Client: A phenylalanine juts from a helix at this site, with acidic residues nearby. It belongs to the target, PTS mannose/fructose/sorbose transporter subunit IIB from a Chloroflexota bacterium.

The target sequence: MVALVRVDDRLIHGQVTAVWCRAWNLDRIIVVDDEVAADPFMQEVYRLAAPSGIQVQVVSLEDAVPLLRQEREDEGHRTMVLLRSVAGAVALYERGFAFPALNLGGIGMGPGRRPLWRNIAASPQEIALLKRLARQGVEVTLQPVPDDRPVPLADRVG

My starting minibinder, 63 residues long: MDDDAPPDSPEGRRRALLRARLRAVFDAAGLSDDSPSPLPEEESERRWRRFQRGLARARREDA

The predicted pose of the binder on its target:
């Protein structure tokens, strides 16, 4: 099953990823990212960064939808879908893998971005994309780690 | 295909060397153990930058 869909601009980074895997009882991470999917070196980095006992798979956006539809039907596994960016998460949704909730983790400052909450920043374009998901009924929350209370997107954007 | 290369094959040996180099990069950046979560943001960012520099070096050596 797909238990969690999360954006984190560092993708798999041990300390944060480990607490999410424990809190959500995850056994798999599927990274959806075109750059990493074409980069065997970085795929090995992320396999080493993942907690012990967690299976990691990296796929391109093009290959993601059929894989994740099968993953959703697999009751033997609890999977996190992990994306690097808001744009990637929205693209996945609009290509045909709908999900009921999106969890926003760390998104660093960059050109055009403003802080939303803690270590989570977004540009006006990214906020518009997230609002588009929210209008589709997706619950969008900001939550760096599981011990933080989830903050609804609507509370931080005006 | 090369994911399951025998350990004593050229591909298996290359993968083992890459994994050893990557473990050293994690160690040098201070990312190898269950460090306490509440690092100051400046320290967390500094470790991440050190990690990124180590990865760049390891990639050049793997090429």
């Amino acid at each position: 099953m797909v238990a969690l869909v999360r954006v984190d601009d560092r993708l798999i980074h041990g300390q944060v990823t480990a607490v999410w895997c424990r809190a959500w009882n995850l056994d798999r991470i599927i990274v959806v990212d075109d750059e990493v999917a074409a980069d065997p070196f970085m795929q090995e980095v992320y396999r080493l960064a993942a907690p012990s006992g967690i299976q990691v798979q990296v796929v391109s956006l093009e290959d993601a939808v059929p894989l994740l539809r099968q993953e959703r039907e697999d009751e033997g596994h609890r999977t996190m879908v992990l994306l690097r960016s808001v744009a990637g998460a929205v693209a996945l949704y609009e290509r045909g893998f709908a999900f009921p909730a999106l969890n926003l983790g760390g998104i660093g400052m960059g050109p055009g971005r403003r802080p939303l909450w803690r270590n989570i920043a977004a540009s006006p374009q990214e906020i518009a994309l997230l609002k588009r998901l929210a209008r589709q009924g997706v619950e969008v929350t900001l939550q760096p780690v599981p011990d933080d209370r989830p903050v609804p997107l609507a509370d931080r954007v005006g | 295909m090369d994911d399951d290369a025998p350990p004593d094959s050229p591909e298996g040996r290359r993968r083992a060397l890459l994994r050893a180099r990557l473990r050293a990069v994690f160690d040098a950046a201070g990312l190898s153990d269950d460090s306490p979560s509440p690092l100051p943001e400046e320290e967390s960012e500094r470790r991440w930058r050190r990690f990124q520099r180590g990865l760049a070096r390891a990639r050049r050596e793997d090429a």

How do they meet?

Consultant: Every structure and binding effect here is inferred by computation, not observed. Two binder helices, joined by a loop, lie against the target's Phe41 and its neighbours Met42, Glu44, Val45, Leu48 and Ala49. Salt bridges reach the target's Arg10, Asp39 and Glu44. The starting design is our current lead.

Client: Briefly: W48R with A58E, and binding?

Consultant: Greatly impaired, by prediction. Binder Trp48 lies against target Arg10, and binder Ala58 against target Phe41. The variant has no reliable placement. Putting like charges together and an acid beside an aromatic face could both hurt.

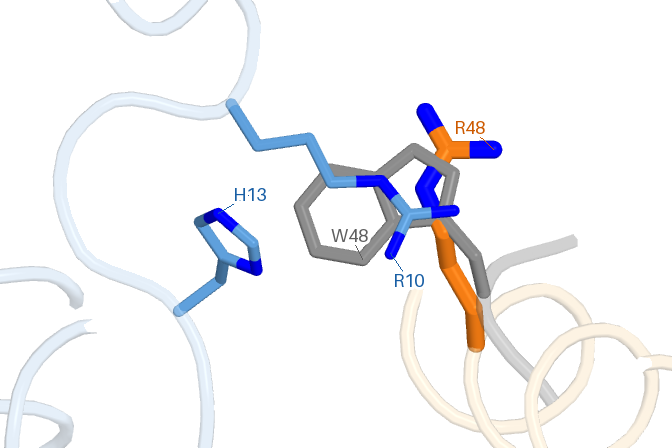
W48R near target Arg10 and His13, with the old side chain gray, the new one orange and target residues blue. Only one of the repeated predictions is pictured each time, with dashes for its possible hydrogen bonds; a bond that most other predictions lack is treated as absent in the text.

Client: Do R15Y, L22F and P36R compromise binding relative to the current lead?

Consultant: Yes, severely, the model suggests, leaving no trustworthy complex. The binder's Arg15 salt bridge to target Glu44 is removed, and its loop residue Pro36 becomes charged. Binder Leu22 nestles among target Phe41, Glu44, Val45 and Leu48, where a ring may be too bulky.

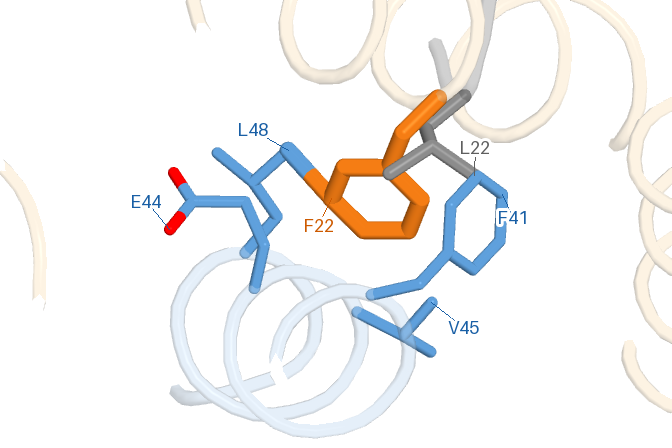
L22F with target Phe41, Glu44, Val45 and Leu48.

Client: Which better describes the R15Y, R19Y, R59L variant: a stronger binder or a weaker one?

Consultant: A far weaker one is predicted, with no settled position. Binder Arg15 and Arg19 pair with target Glu44, and binder Arg59 with target Asp39. Neutralising them all plausibly removes too much attraction to these acids.

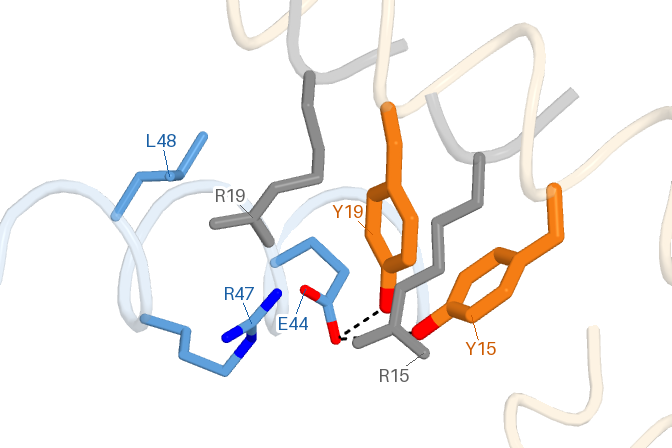
R19Y and R15Y with target Glu44, Arg47 and Leu48.

Client: Verdict on S37K with R59K?

Consultant: Predicted to be detrimental. Binder Lys59 keeps the arginine's salt bridge to target Asp39 and its packing on Phe41. In the binder's loop, Lys37 grazes target Gln15, where serine had no stable partner. These contacts don't explain the decline.

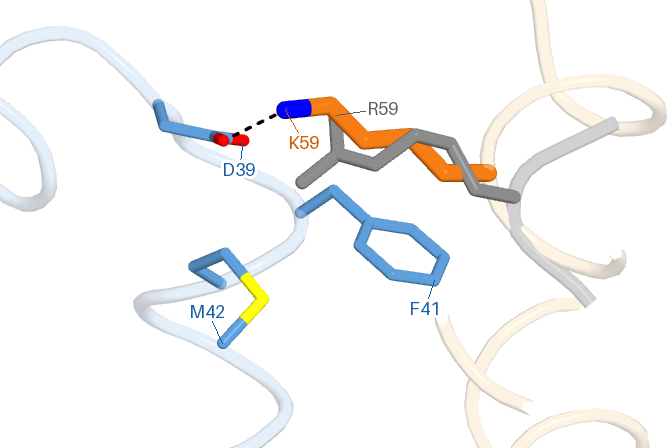
R59K with target Asp39, Phe41 and Met42.

Client: Do L22E, S37A and R59M favour binding or disfavour it?

Consultant: They strongly disfavour it in the model, which cannot place the variant confidently. Binder Glu22 would bring a charge into a largely hydrophobic patch, beside the target's own Glu44. Binder Met59 also cannot pair with target Asp39. Either could contribute.

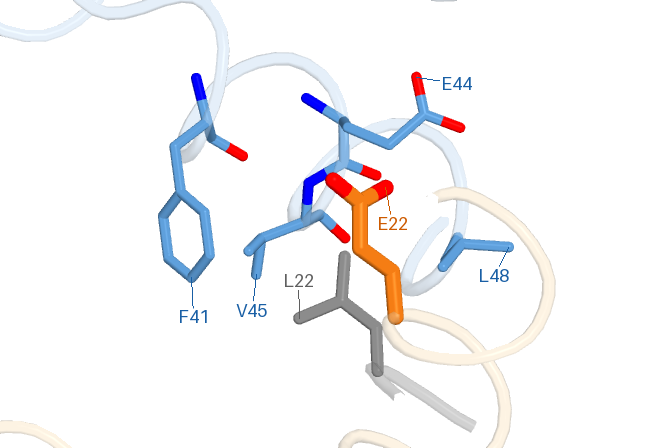
L22E, laid onto the earlier design's pose, with target Phe41, Glu44, Val45 and Leu48.

Client: Do R19N, R23H and S37N reduce affinity?

Consultant: No, predicted affinity stays about level, so the current lead stands. Binder Asn19 trades a salt bridge to target Glu44 for a hydrogen bond and still rests on target Leu48, which binder His23 skims as arginine did. Binder Asn37 adds a backbone hydrogen bond with target Gln15. Gains and losses may cancel.

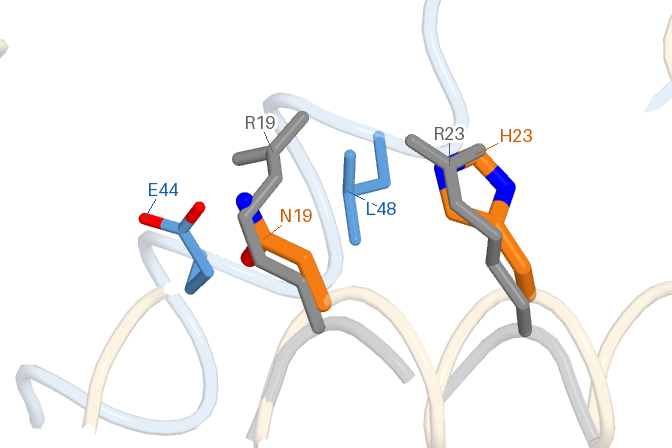
R19N and R23H with target Glu44 and Leu48.

Client: Briefly: S37H with A58R, and binding?

Consultant: Expected to be badly impaired, with no dependable arrangement. Binder Ser37 has no lasting contact to lose, but binder Ala58 sits against target Phe41. Arginine may crowd that spot, though histidine could share the blame.

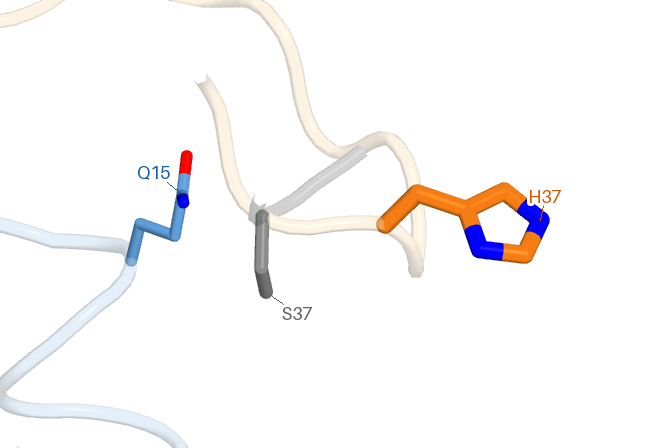
S37H, laid onto the earlier design's pose, near target Gln15.

Client: Do P36M and W48F compromise binding?

Consultant: No, they are a predicted improvement, and this variant becomes the current lead. Binder Pro36 only brushed target Gln15; the longer methionine also reaches lightly to target Ala18, Val19 and Arg22. Binder Phe48 keeps an aromatic face against target Arg10. Elsewhere, binder Ser35 gains a backbone hydrogen bond with target Gln15, and binder Leu55 meets target Phe41. Broader contact may be the benefit, but neither mutation is isolated.

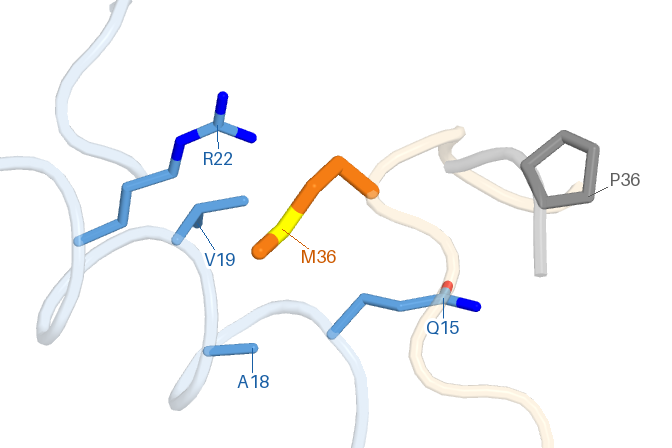
P36M, with the old binder laid onto the new pose, beside target Gln15, Ala18, Val19 and Arg22.

Client: Is the D3G, L22P, F51Y variant stronger or weaker than the current lead?

Consultant: Much weaker, computationally, and its placement is uncertain. Proline at binder position 22 probably disrupts the first helix where it meets the target. The binder also loses Asp3's salt bridge to target Arg47, while its Phe51, which lies on target Val45, acquires a polar hydroxyl.

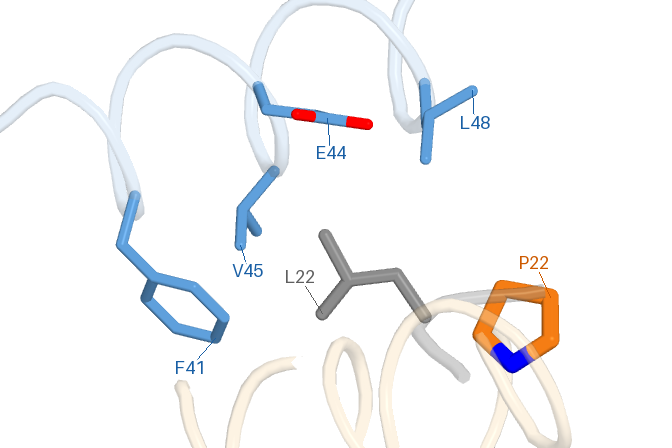
L22P with target Phe41, Glu44, Val45 and Leu48.

Client: Verdict on L18N, D33N and D62Q?

Consultant: Detrimental, by prediction. Binder Leu18 covers target Phe41 and Glu44, whereas asparagine holds neither. Binder Asn33 loses a faint touch on target Gln15, and the backbone hydrogen bond to that residue shifts from binder Ser35 to Ser37. Binder Gln62 packs more closely on target Phe41, apparently without making up for the leucine.

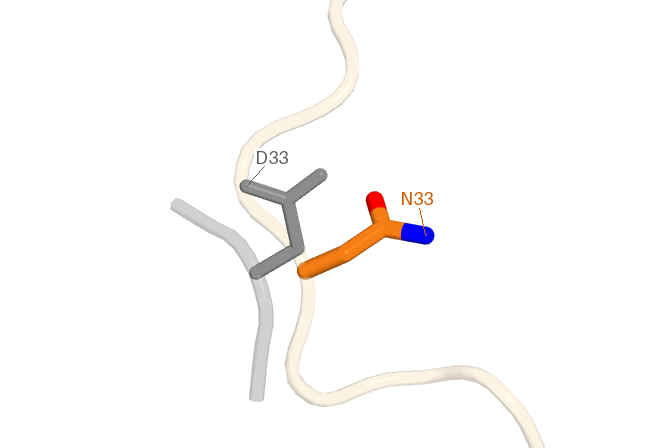
D33N, with no target residue close enough to be drawn.

Client: Do L18F, D33N and E45K favour binding or disfavour it?

Consultant: They are expected to disfavour it heavily. Binder Phe18 retains the leucine's partners, and binder Asn33 again leaves target Gln15. Binder Glu45's salt bridge to target Arg10 gives way to a lysine that hardly meets it. I suspect that charge reversal, although contacts also shift elsewhere, including a new hydrogen bond from binder Ser44 to target Arg10.

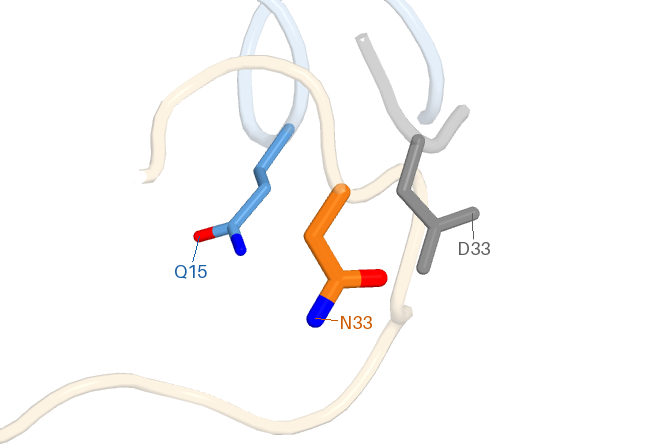
D33N near target Gln15.

Client: Do R15Y, M36F and E45D reduce affinity?

Consultant: Yes, predicted affinity falls. Binder Tyr15 adds a hydrogen bond to the packing on target Glu44. Binder Phe36 settles onto target Ala18, Val19 and Arg22, and binder Asp45 preserves the bridge to target Arg10. Binder Leu55 does lose target Phe41, but the contacts give no clear explanation.

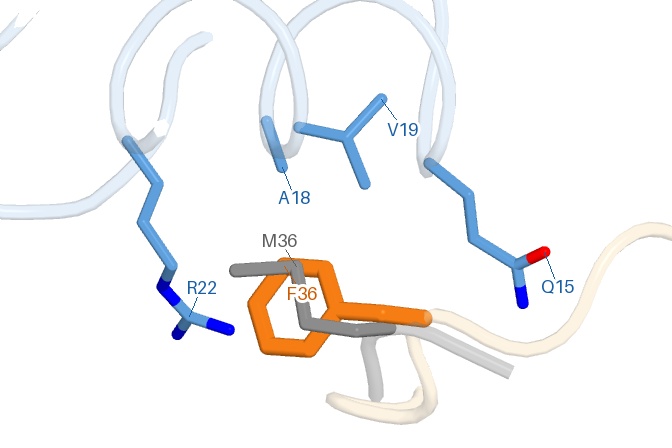
M36F with target Gln15, Ala18, Val19 and Arg22.

Client: Briefly: L18I, R23I and A58P, and binding?

Consultant: Sharply impaired in the model, with no credible complex. The isoleucines alter the first helix's contacts with target Phe41, Glu44 and Leu48. Proline at binder position 58 may distort the second helix just where it meets target Phe41.

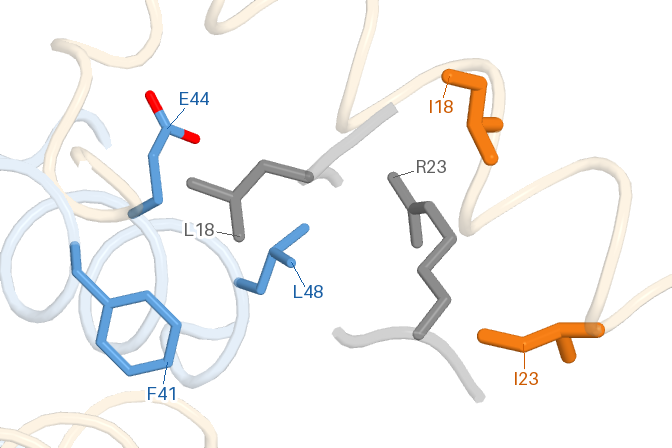
L18I and R23I, laid onto the earlier design's pose, with target Phe41, Glu44 and Leu48.

Client: Do L22A, F26L and R59M compromise binding?

Consultant: Yes, a large loss is predicted, and the binder's position is unresolved. Alanine probably underfills binder Leu22's place by target Val45 and Leu48. Binder Phe26, against target Leu48 and Ala49, shrinks too, and the bridge to target Asp39 goes. Their shares can't be separated.

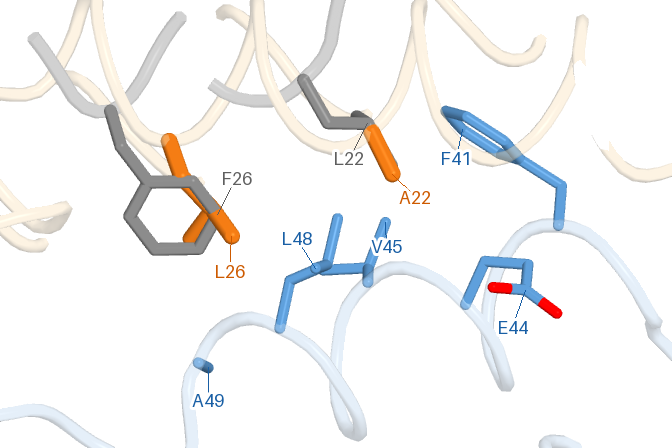
L22A and F26L with target Phe41, Glu44, Val45, Leu48 and Ala49.

Client: Is the F26L, M36P, F48V variant stronger or weaker?

Consultant: Far weaker, the predictions say, without a convincing fit. It restores the binder's loop proline, giving up the reach toward target Ala18, Val19 and Arg22, and removes the rings facing target Leu48 and Arg10. The combined loss of surface may be too much.

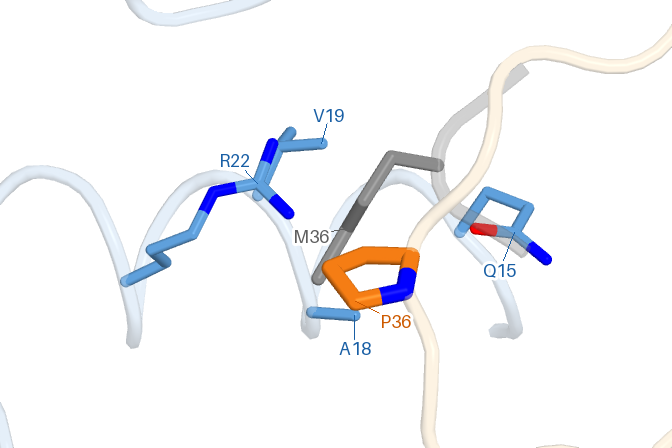
M36P with target Gln15, Ala18, Val19 and Arg22.

Client: Verdict on L22I, D33P and S35D?

Consultant: Predicted to be beneficial, making this the current lead. Binder Ile22, the same size as leucine, keeps all its partners. Binder Pro33 rests on target Ala49, where aspartate had only skimmed target Gln15. Binder Asp35 loses serine's backbone hydrogen bond, but binder Asp34 now hydrogen-bonds to the side chain and backbone of target Ser52. The loop may be better seated, though no single mutation can take the credit.

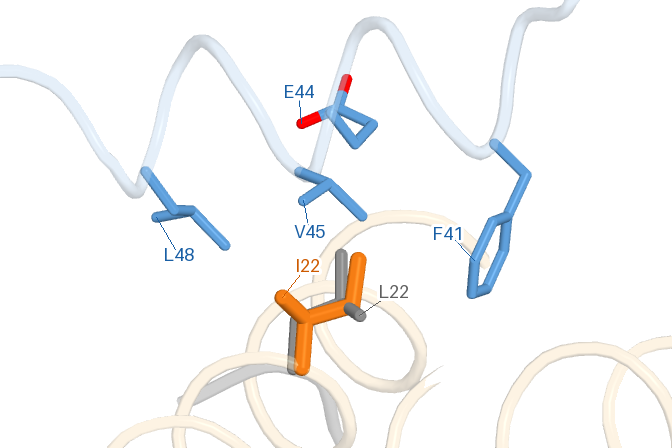
L22I with target Phe41, Glu44, Val45 and Leu48.

Client: Do F26L, S44Q and D62A favour binding or disfavour it?

Consultant: They favour it in the model, and are carried into the current lead. Binder Leu26 still covers target Leu48 and Ala49, so the ring appears dispensable here despite the earlier losses involving F26L. Binder Gln44 reaches lightly toward target Arg10, His13, Val16 and Asn119, where serine made no regular contact. Binder Ala62 gives up a marginal touch on target Phe41.

The first helix sheds some packing, while binder Leu31 meets target Gly14 and binder Asp35 hydrogen-bonds to target Gln15. Those loop contacts may account for the gain.

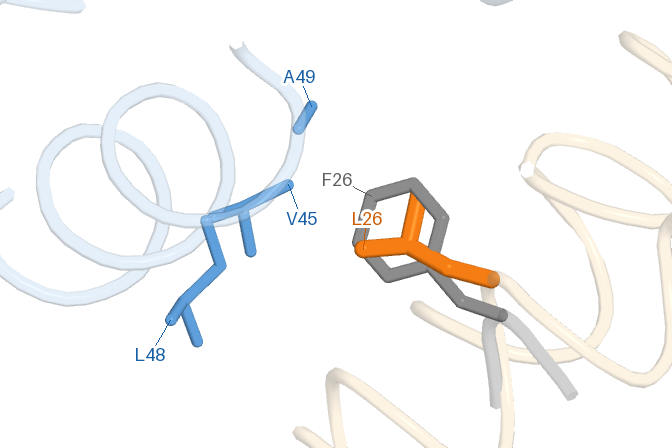
F26L with target Val45, Leu48 and Ala49.

Client: Do E41K, E45R and A58S reduce affinity?

Consultant: Yes, predicted affinity drops steeply, and no reliable complex emerges. Binder Glu41 pairs with target Arg118, and binder Glu45 with target Arg10. Reversing both charges likely turns attraction into repulsion, while serine adds polarity near target Phe41.

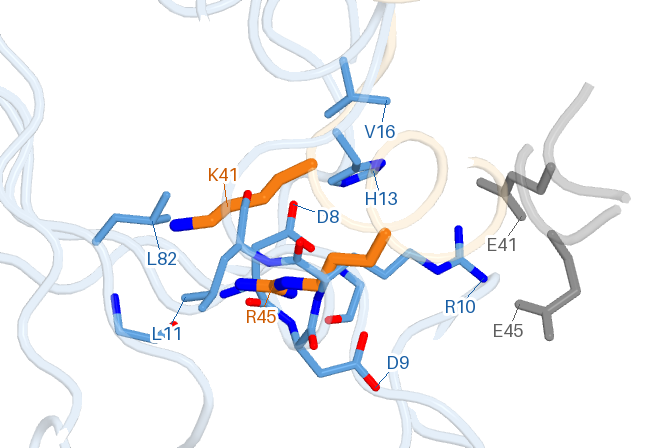
E41K and E45R, laid onto the earlier design's pose, with target residues including Asp8, Asp9, Arg10 and His13.

Client: Briefly: L26R, M36T and A58K, and binding?

Consultant: Greatly impaired, by prediction, with no secure placement. Charges arrive beside the target's hydrophobic Leu48, Ala49 and Phe41. Binder Met36 by now packs against target Ala18, Val19 and Arg22, and threonine is probably too short to replace it.

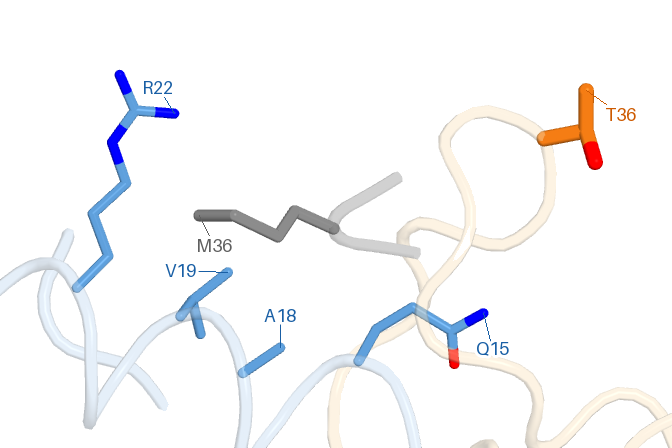
M36T, laid onto the earlier design's pose, with target Gln15, Ala18, Val19 and Arg22.

Client: Which design comes out best overall?

Consultant: The one carrying L22I, F26L, D33P, S35D, P36M, S44Q, W48F and D62A. It is predicted to bind far better than the start, with a confidently modelled interface.

Its sequence: MDDDAPPDSPEGRRRALLRARIRAVLDAAGLSPDDMSPLPEEEQERRFRRFQRGLARARREAA

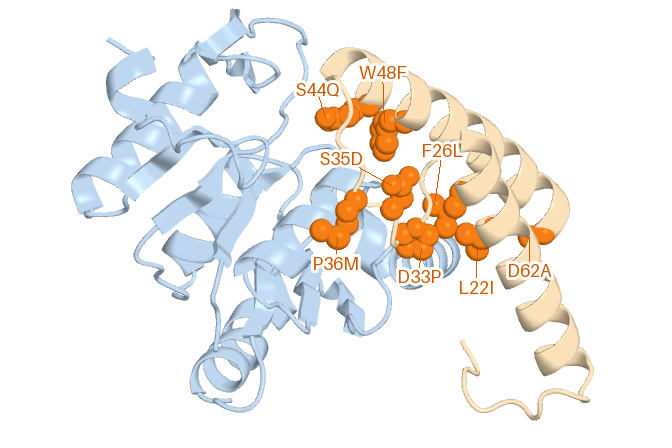
The final complex, with the target pale blue, the binder pale orange and side chains that differ from the start as orange spheres.

Client: So what does this target want from a binder?

Consultant: The predictions favour hydrophobic cover over the target's Phe41, Met42, Val45, Leu48 and Ala49. The binder supplies it with Leu18, leucine or isoleucine at 22, leucine or phenylalanine at 26, Phe51 and Leu55. Its loop extends the interface with Pro33 on target Ala49, Met36 on target Ala18, Val19 and Arg22, and aspartates at 34 and 35 hydrogen-bonding to target Ser52 and Gln15.

They also favour complementary charges: binder arginines at 15, 19 and 59 for target Glu44 and Asp39, and binder glutamates at 41 and 45 for target Arg118 and Arg10. An aromatic ring at binder position 48 suits Arg10 as well.

Avoid reversing those charges, putting proline within the helices, or placing charges on the hydrophobic patch. Keep binder position 22 medium-sized and aliphatic, and keep Ala58, since every variant replacing it fares far worse. Because the mutations come in groups, each of these preferences is an inference.